The starting design was a 118-residue nanobody set against subunit IIA of a PTS sugar transporter from an unclassified Enterococcus. No binding was measured; every structure and outcome here came from a predictive model.

Target sequence: MFNVFKKSKTNNQNESQVIYAMISGYLKPITQVADDVFSAKMMGDGFAIEPSDNVIYAPSDGEIISIFPTKHAITLKLSNGAEILIHIGIDTVELEGEPFTILVNAGDSVSRQTPLAEVNFEQIKQAQKVTDVLFIITNSDQYLLKPNEVNTGNVELGSQVLNLARK

Starting nanobody: QVQLVEYGGGSVQAGGYLRLSCVASGSTSSITVTGWYRQAPGKERELVASILSSGNTQYADSVKGRFTISRDNAKNTVYLQMNSLKPEDTAVYYCAAVRLYRGKPDYWGQGTQVTVSS

Backbone model:
């Protein structure tokens, strides 16, 4: 029997949006990050990638909201309203921007083909800091993640990681 | 330097409510996340709720729908409204703050006891 009587809401935002790997590397759930604040989801649900490349791309269609002065973090708002923190490394605020070359400005429209930052991950390693690239949904209570936790393993830039559906 | 002081702990019967306050003083402008943790006897400290400088909030599954975190920037105060309290909510509650989205909380309060009797 067809489900022909379901009606879509009239809403200008997408209810569902695909999230793509921002960089090639090793994908893991946010709970596996070696950091108490991020792994406890104190800032939201998400995932991390241990990078094998040097350029971070936007994870989906959206708009750049801010770039931290120390360049270690970028915030963006996705087309479905999800508020995203892209956090580069752990405790990398202490490097005062040296490893990071930001390629976007606040207000820019982005897609998964848009580079956000070039990163000197070797400099981060030489400073004895974790290089994980974090994707954090800071309003994650408003979204269902499918899957609830990402599949661990190697990913290539632009491969599908999860789907964010508005609740 | 930032100092955090918790207020509002106490004893209540199950089904009751309490409101905790975390008052911050000192150089608070760099704080990006404030959260409430709790630790019951013999258990590990666990995150209960957090609020980002943006206003976005997170909750542990065990408290969703019962607890609400909020902020009054004029008073440098973060609140935890705790409704429909259960004996399992009995713990010392700690306020914690994070600067500039750093990894570990940079500042902790001394804690306030919450006791929920059946």
């Amino acid at each position: 029997m067809f489900n022909v009587f379901k009606k879509s809401k009239t809403n200008n935002q997408n209810e569902s949006q695909v999230i793509y790997a921002m960089i090639s590397g090793y994908l893991k759930p946010i709970t596996q990050v070696a950091d108490d604040v991020f792994s406890a989801k104190m800032m939201g649900d998400g995932f991390a990638i241990e990078p094998s490349d040097n350029v971070i791309y936007a994870p989906s269609d959206g708009e750049i909201i801010s770039i931290f002065p120390t360049k270690h973090a970028i915030t963006l708002k996705l087309s479905n309203g999800a508020e995203i923190l892209i956090h580069i490394g752990i405790d990398t605020v202490e490097l005062e921007g040296e490893p990071f070359t930001i390629l976007v400005n606040a207000g820019d429209s982005v897609s998964r083909q848009t580079p956000l930052a070039e990163v000197n991950f070797e400099q981060i390693k030489q400073a004895q800091k974790v290089t994980d690239v974090l994707f954090i949904i800071t309003n994650s209570d408003q979204y269902l993640l499918k899957p609830n936790e990402v599949n661990t393993g190697n990913v290539e830039l632009g491969s599908q990681v999860l789907n964010l559906a508005r609740k | 330097q930032v100092q955090l002081v918790e207020y509002g702990g106490g004893s209540v019967q199950a089904g009751g409510y309490l409101r905790l306050s975390c008052v911050a003083s000192g150089s608070t402008s760099s704080i990006t996340v404030t959260g409430w943790y709790r630790q019951a006897p013999g258990k590990e400290r666990e995150l209960v709720a957090s609020i980002l400088s943006s206003g976005n909030t997170q909750y542990a599954d065990s408290v969703k729908g019962r607890f609400t975190i909020s902020r009054d920037n004029a008073k440098n105060t973060v609140y935890l409204q705790m409704n429909s309290l259960k004996p399992e909510d009995t713990a010392v509650y700690y306020c914690a703050a994070v600067r500039l989205y750093r990894g570990k909380p940079d500042y902790w309060g001394q804690g306030t006891q919450v006791t929920v009797s059946s």

Residues are numbered sequentially along each chain, not by an antibody scheme. The binder's V33, Y37, L47 and S50 gathered around target M42. Its CDR2 lay along target T138, N139 and S140, while CDR3 reached from target V37 to F68, H72, H87 and the acidic D91 and E94. Each round edited the incumbent, the best design up to that point, and edit positions always refer to the binder.

## Round 1

The edit was L to Y at position 100 in CDR3, where leucine touched target V93 and made a backbone hydrogen bond to target H72. The predicted call was no difference. Tyrosine kept both contacts and reached target F68, but the added aromatic contact was apparently insufficient alone, and the edit was set aside.

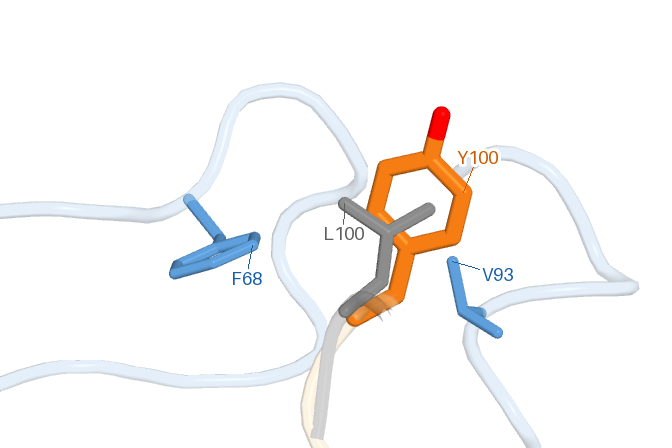
L to Y at position 100 near target F68 and V93, with the old side chain gray, the new one orange and target residues blue. Only one of the repeated predictions is pictured each time, with dashes for its possible hydrogen bonds; the text counts only contacts that most of the models share.

## Round 2

Two CDR3 edits came together: V to I at position 98 and G to R at position 103. Valine touched target V37 and M42, while the glycine backbone bonded to target V37 and D91. In their presence, predicted binding appeared greatly diminished. The model could not place the binder reliably. Crowding of a close-fitting loop is plausible, but neither edit can be singled out.

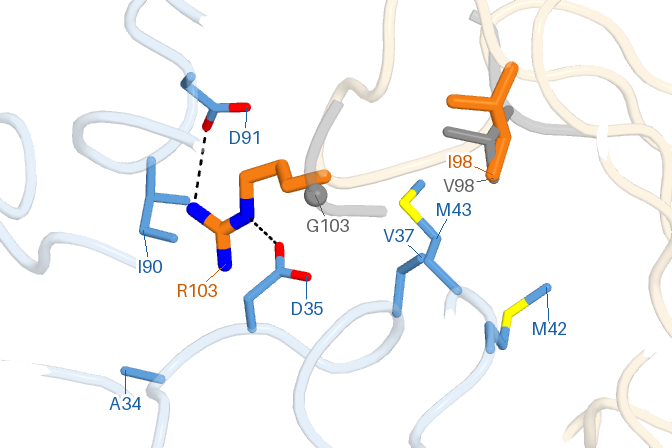
V to I at position 98 and G to R at position 103, with target V37, M42 and D91.

## Round 3

The edit was K to R at position 104, a CDR3 lysine that only grazed target D35, D36 and V37. The predicted consequence was preserved binding. Arginine formed a salt bridge with target D91, perhaps worth little alone because exposed charges are already well solvated. The incumbent stayed.

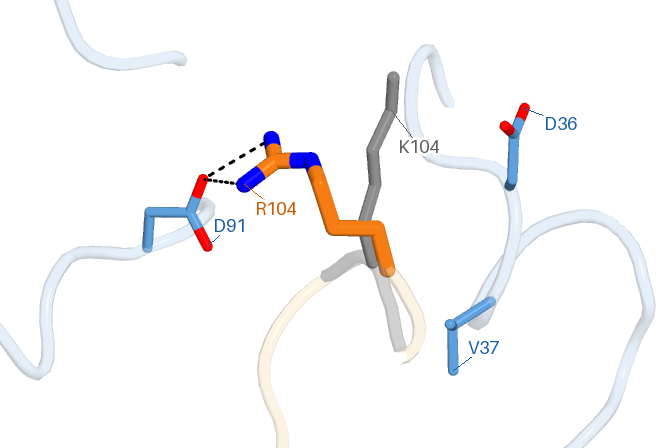
K to R at position 104, with target D36, V37 and D91.

## Round 4

This round combined L to Y at position 100, beside target V93 and H72, with K to R at position 104, loosely near target D35 to V37. The pair entered as a predicted improvement and became the incumbent. The ring again met target F68 and the arginine paired with target D91. Two individually negligible gains probably added up.

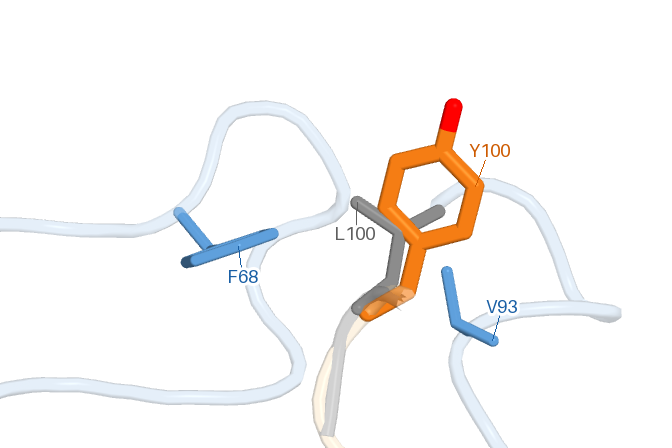
L to Y at position 100, with target F68 and V93.

## Round 5

The edit was V to L at position 33 in CDR1, where valine lay against target M42 and M43. Against the target, the variant was predicted to perform worse than the incumbent. Leucine retained only M43, and binder Y37 also lost target M42, suggesting that the longer side chain disturbed the local fit.

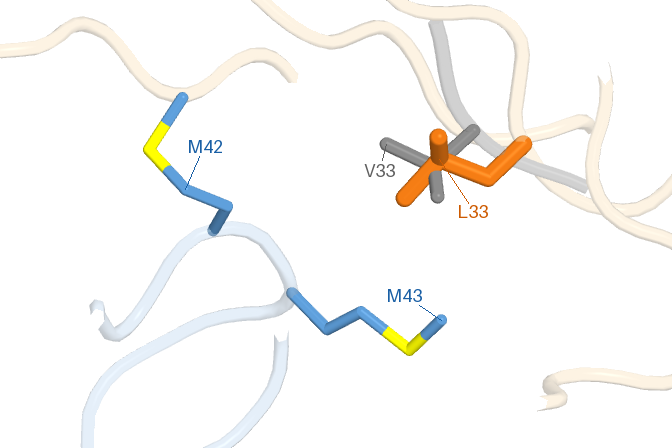
V to L at position 33, with target M42 and M43.

## Round 6

The edits were Q to N at position 58 in CDR2 and Y to F at position 101 in CDR3. Glutamine touched target M43 and G44 and hydrogen-bonded to T138 and S140; tyrosine nestled among target M43, F68, L85 and H87. The predicted call was worse. Asparagine kept only the S140 bond, while phenylalanine retained most contacts. Shorter reach at 58 may explain the loss, though neither edit was tested alone.

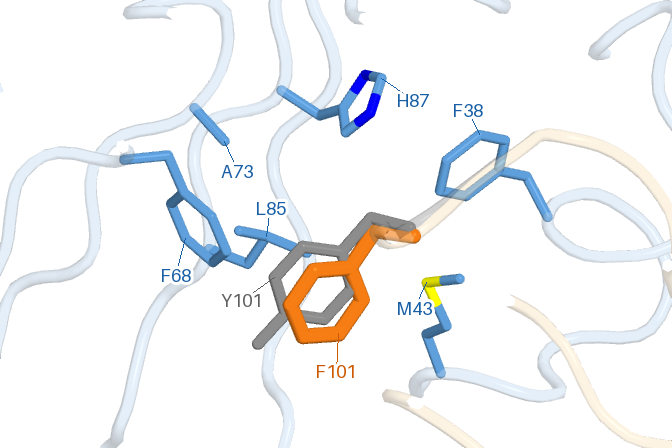
Y to F at position 101, with target M43, F68, L85 and H87.

## Round 7

The edits were N to S at position 56 in CDR2 and Y back to L at position 100. Asparagine hydrogen-bonded to target E83 and T138, and tyrosine covered target F68 and V93. With both edits present, modelled binding appeared sharply diminished. Serine lost E83, leucine lost V93, and binder G103 gave up backbone bonds to target D36 and D91. Both loops probably lost grip.

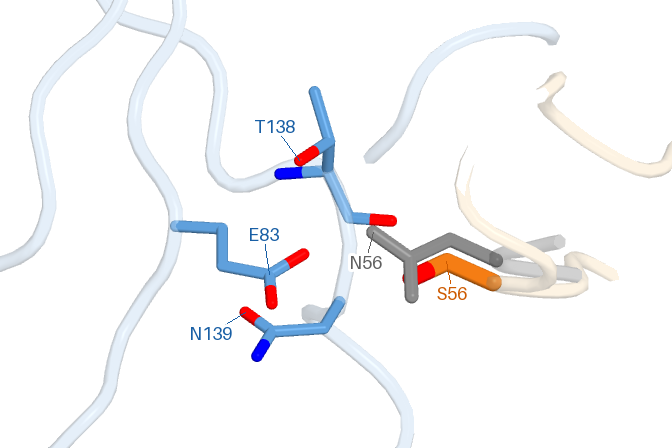
N to S at position 56, with target E83, T138 and N139.

## Round 8

The edits were S to W at position 50 in CDR2 and G to R at position 103. Serine hydrogen-bonded to the backbone of target M42, and glycine to target D36, V37 and D91. The expected consequence was weakened binding. The binder moved, with tryptophan touching target V37, M42 and M43 and arginine forming salt bridges to target D35 and D91. These gains apparently failed to replace the lost hydrogen bonds of the two small residues.

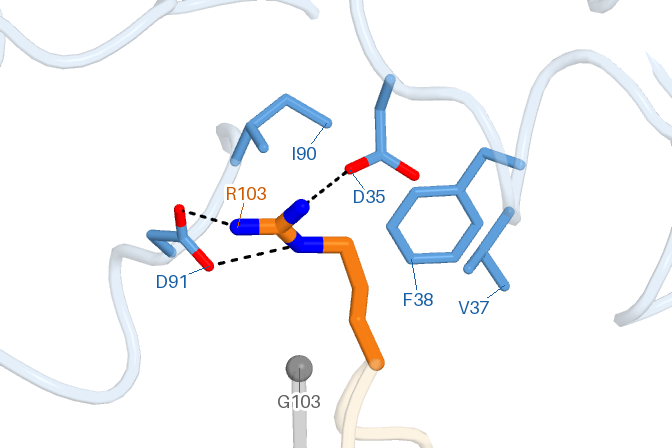
G to R at position 103 near target D35, V37 and D91, with the old binder laid onto the new pose.

## Round 9

The edit was G to R at position 35, a CDR1 glycine in marginal contact with target M42. It entered as no predicted change, leaving the incumbent in place. Arginine reached target V37 and the binder resettled, gaining target P69 through Y100 while its V33 and Y37 left target M42. The gains and losses seem to have cancelled.

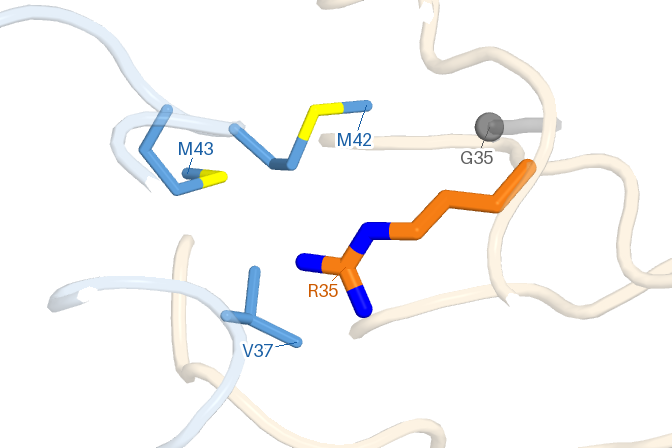
G to R at position 35, with target V37, M42 and M43.

## Round 10

The edit was S to D at position 50, whose serine bonded to the backbone of target M42. The variant was predicted to perform far worse than the incumbent. No trustworthy placement emerged, so contacts offer no explanation. Burying a charge beside methionines, while losing a hydrogen-bond donor, would plausibly be costly.

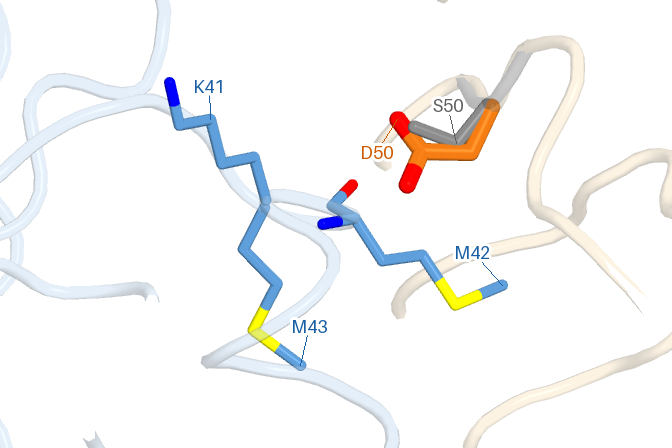
S to D at position 50 near target K41, M42 and M43, with the variant laid onto the earlier design's pose.

## Round 11

The edit was N to Y at position 56, where asparagine touched target T138 and N139 and bonded to E83 and T138. The computed call was worse. Tyrosine still lay against T138 and N139, but the hydrogen bonds vanished and the binder shifted. This polar patch seems to need well-placed bonding groups more than bulk.

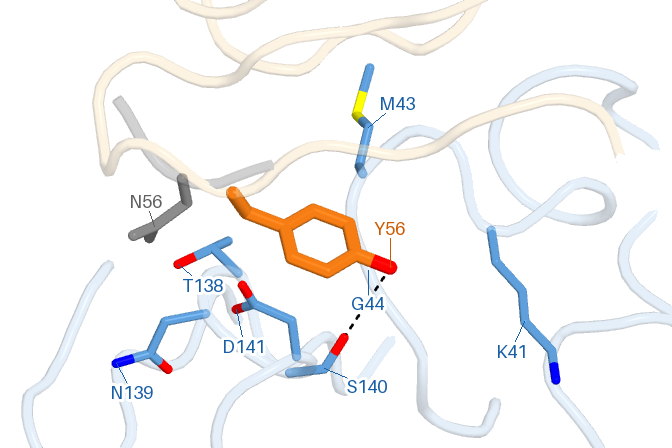
N to Y at position 56, with target T138, N139 and S140.

## Round 12

The edits were N to S at position 56, the partner of target E83 and T138, and R to K at position 102, a CDR3 residue resting against target V93. In their presence, predicted binding appeared greatly diminished. Lysine kept V93, but serine hardly reached the target and binder G103 lost its backbone bonds. Serine at 56 had now featured in two large losses, making it a suspect, although it was never isolated.

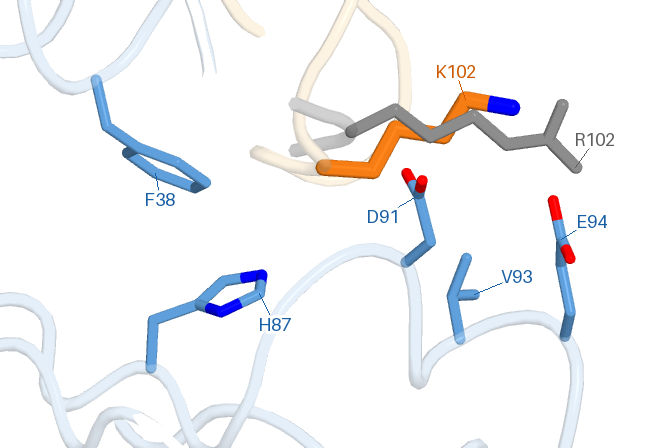
R to K at position 102, with target D91, V93 and E94.

## Round 13

The edit was R to F at position 102, where arginine touched target V93. The modelled consequence was weakened binding. Phenylalanine kept that contact, but binder Y100 lost its bond to target H72, and binder Y101 left target M43 and L85. The ring probably unsettled the loop, and it removed a positive charge near target D91 and E94.

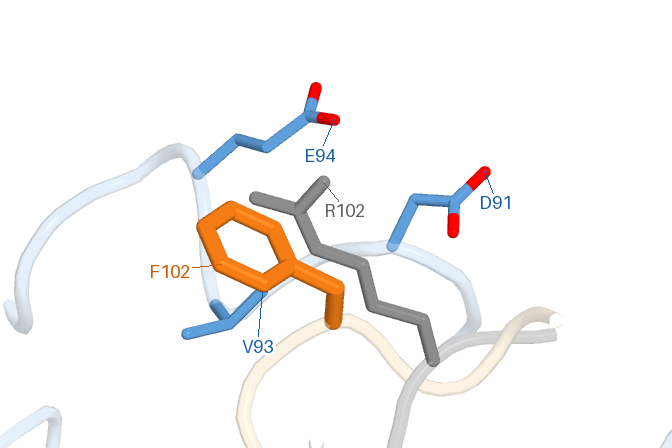
R to F at position 102, with target D91, V93 and E94.

## Round 14

The edit was L to I at position 52 in CDR2, against target M43 and T138. It entered as no predicted change from the incumbent. Isoleucine made the same contacts, suggesting that either branching pattern fits. Leucine was retained.

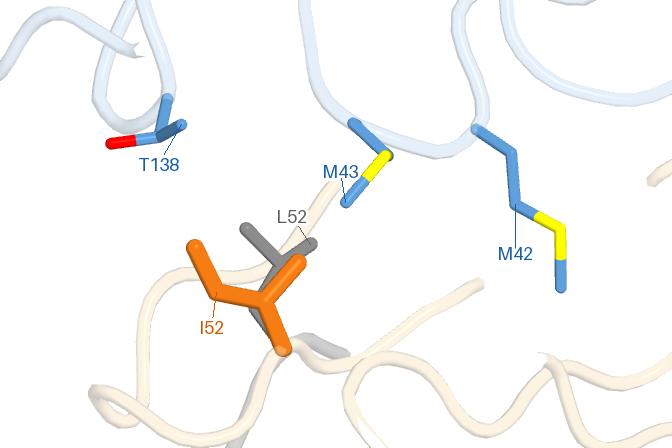
L to I at position 52, with target M42, M43 and T138.

## Round 15

The edit was Q to F at position 58, where glutamine touched target M43 and G44 and bonded to T138 and S140. The variant was predicted to perform better and became the incumbent. The ring gave up both hydrogen bonds but spanned target M42, M43, G44 and T138. As the binder shifted, its Y100 gained target P69 and its R102 paired with target D91. Covering the methionines was probably worth more than the polar bonds.

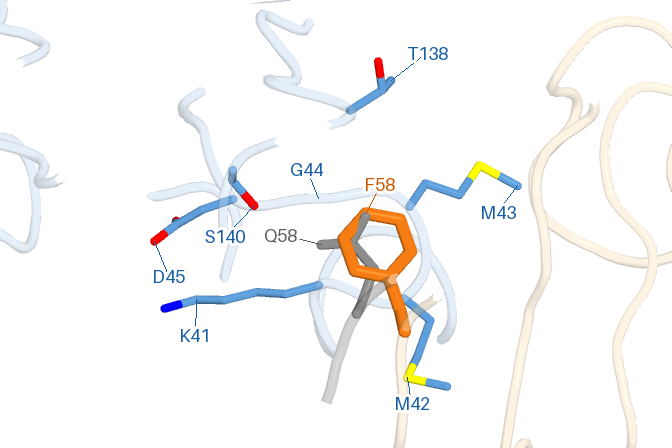
Q to F at position 58, with target M42, M43, G44 and T138.

## Round 16

The edit was Y to N at position 100, whose ring now touched target F68, P69, T70, H72 and V93. The predicted call was far worse. Asparagine only brushed F68 and H72, and the backbone bond to H72 disappeared. A small polar side chain presumably could not cover this broad patch.

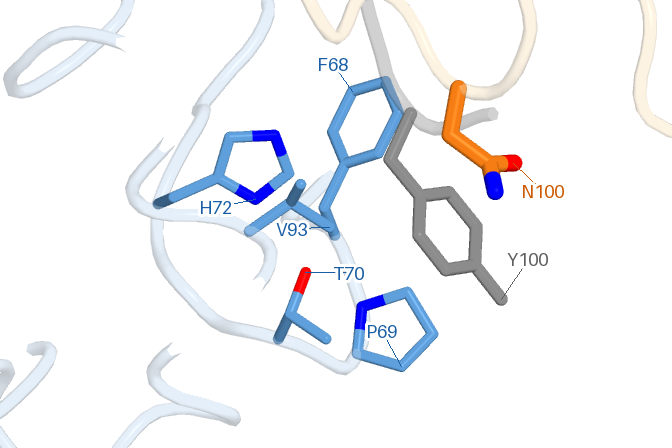
Y to N at position 100, with target F68, P69, T70, H72 and V93.

## Round 17

The edit was Y to D at position 100, replacing the same ring between target F68 and V93. In its presence, computed binding appeared severely diminished. Aspartate kept F68 and the H72 backbone bond but lost the rest, and binder R102 lost its salt bridge to target D91. Since neutral asparagine also fared badly, lost coverage is a likelier common cause than charge.

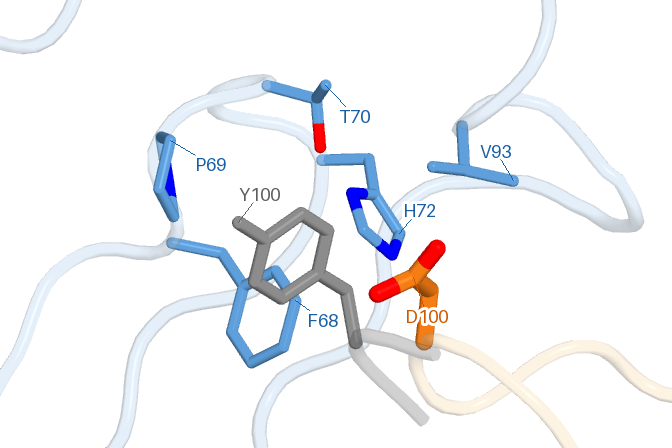
Y to D at position 100, with target F68, P69, T70, H72 and V93.

## Round 18

The edit was Y to M at position 101, where tyrosine touched target F68 and L85 and made a backbone bond to H87. The predicted consequence was strengthened binding, and the edit was kept. Methionine preserved these contacts and regained target M43. Its flexible chain may fit this hydrophobic site better than a rigid ring.

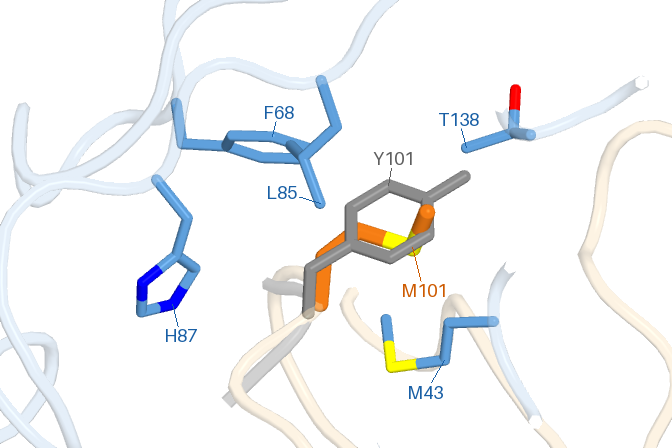
Y to M at position 101, with target M43, F68, L85 and H87.

## What the target wants

The best design carried F58, Y100, M101 and R104. It was predicted to bind far better than the start, with a confidently modelled interface.

Final nanobody: QVQLVEYGGGSVQAGGYLRLSCVASGSTSSITVTGWYRQAPGKERELVASILSSGNTFYADSVKGRFTISRDNAKNTVYLQMNSLKPEDTAVYYCAAVRYMRGRPDYWGQGTQVTVSS

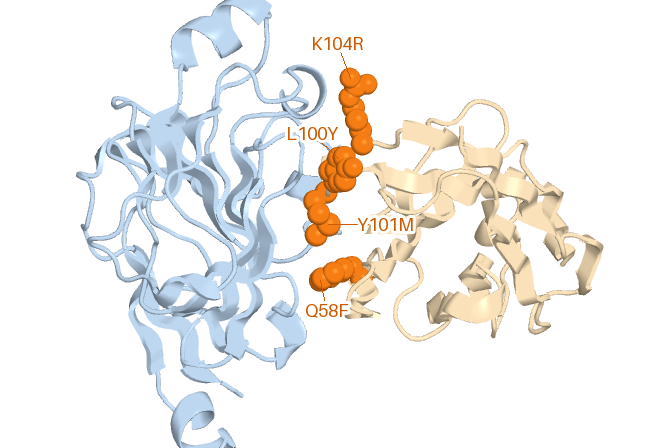
The final complex, with the target pale blue, the binder pale orange and side chains that differ from the start as orange spheres.

The predictions favor hydrophobic coverage at three binder positions: an aromatic ring at 58 over target M42 to G44, a broad ring at 100 across target F68, P69, T70 and V93, and a flexible chain at 101 among target M43, F68 and L85. Leucine or isoleucine serves at 52.

They also favor polar anchors: serine at 50 for the target M42 backbone, asparagine at 56 for target E83 and T138, and arginines at 102 and 104 facing target D91 and E94, the gain at 104 appearing only alongside Y100. They argue against aspartate at 50, small polar residues at 100, rings at 56 or 102, and leucine at 33. Glycine remains the safer choice at 103, although its replacement was tested only in pairs.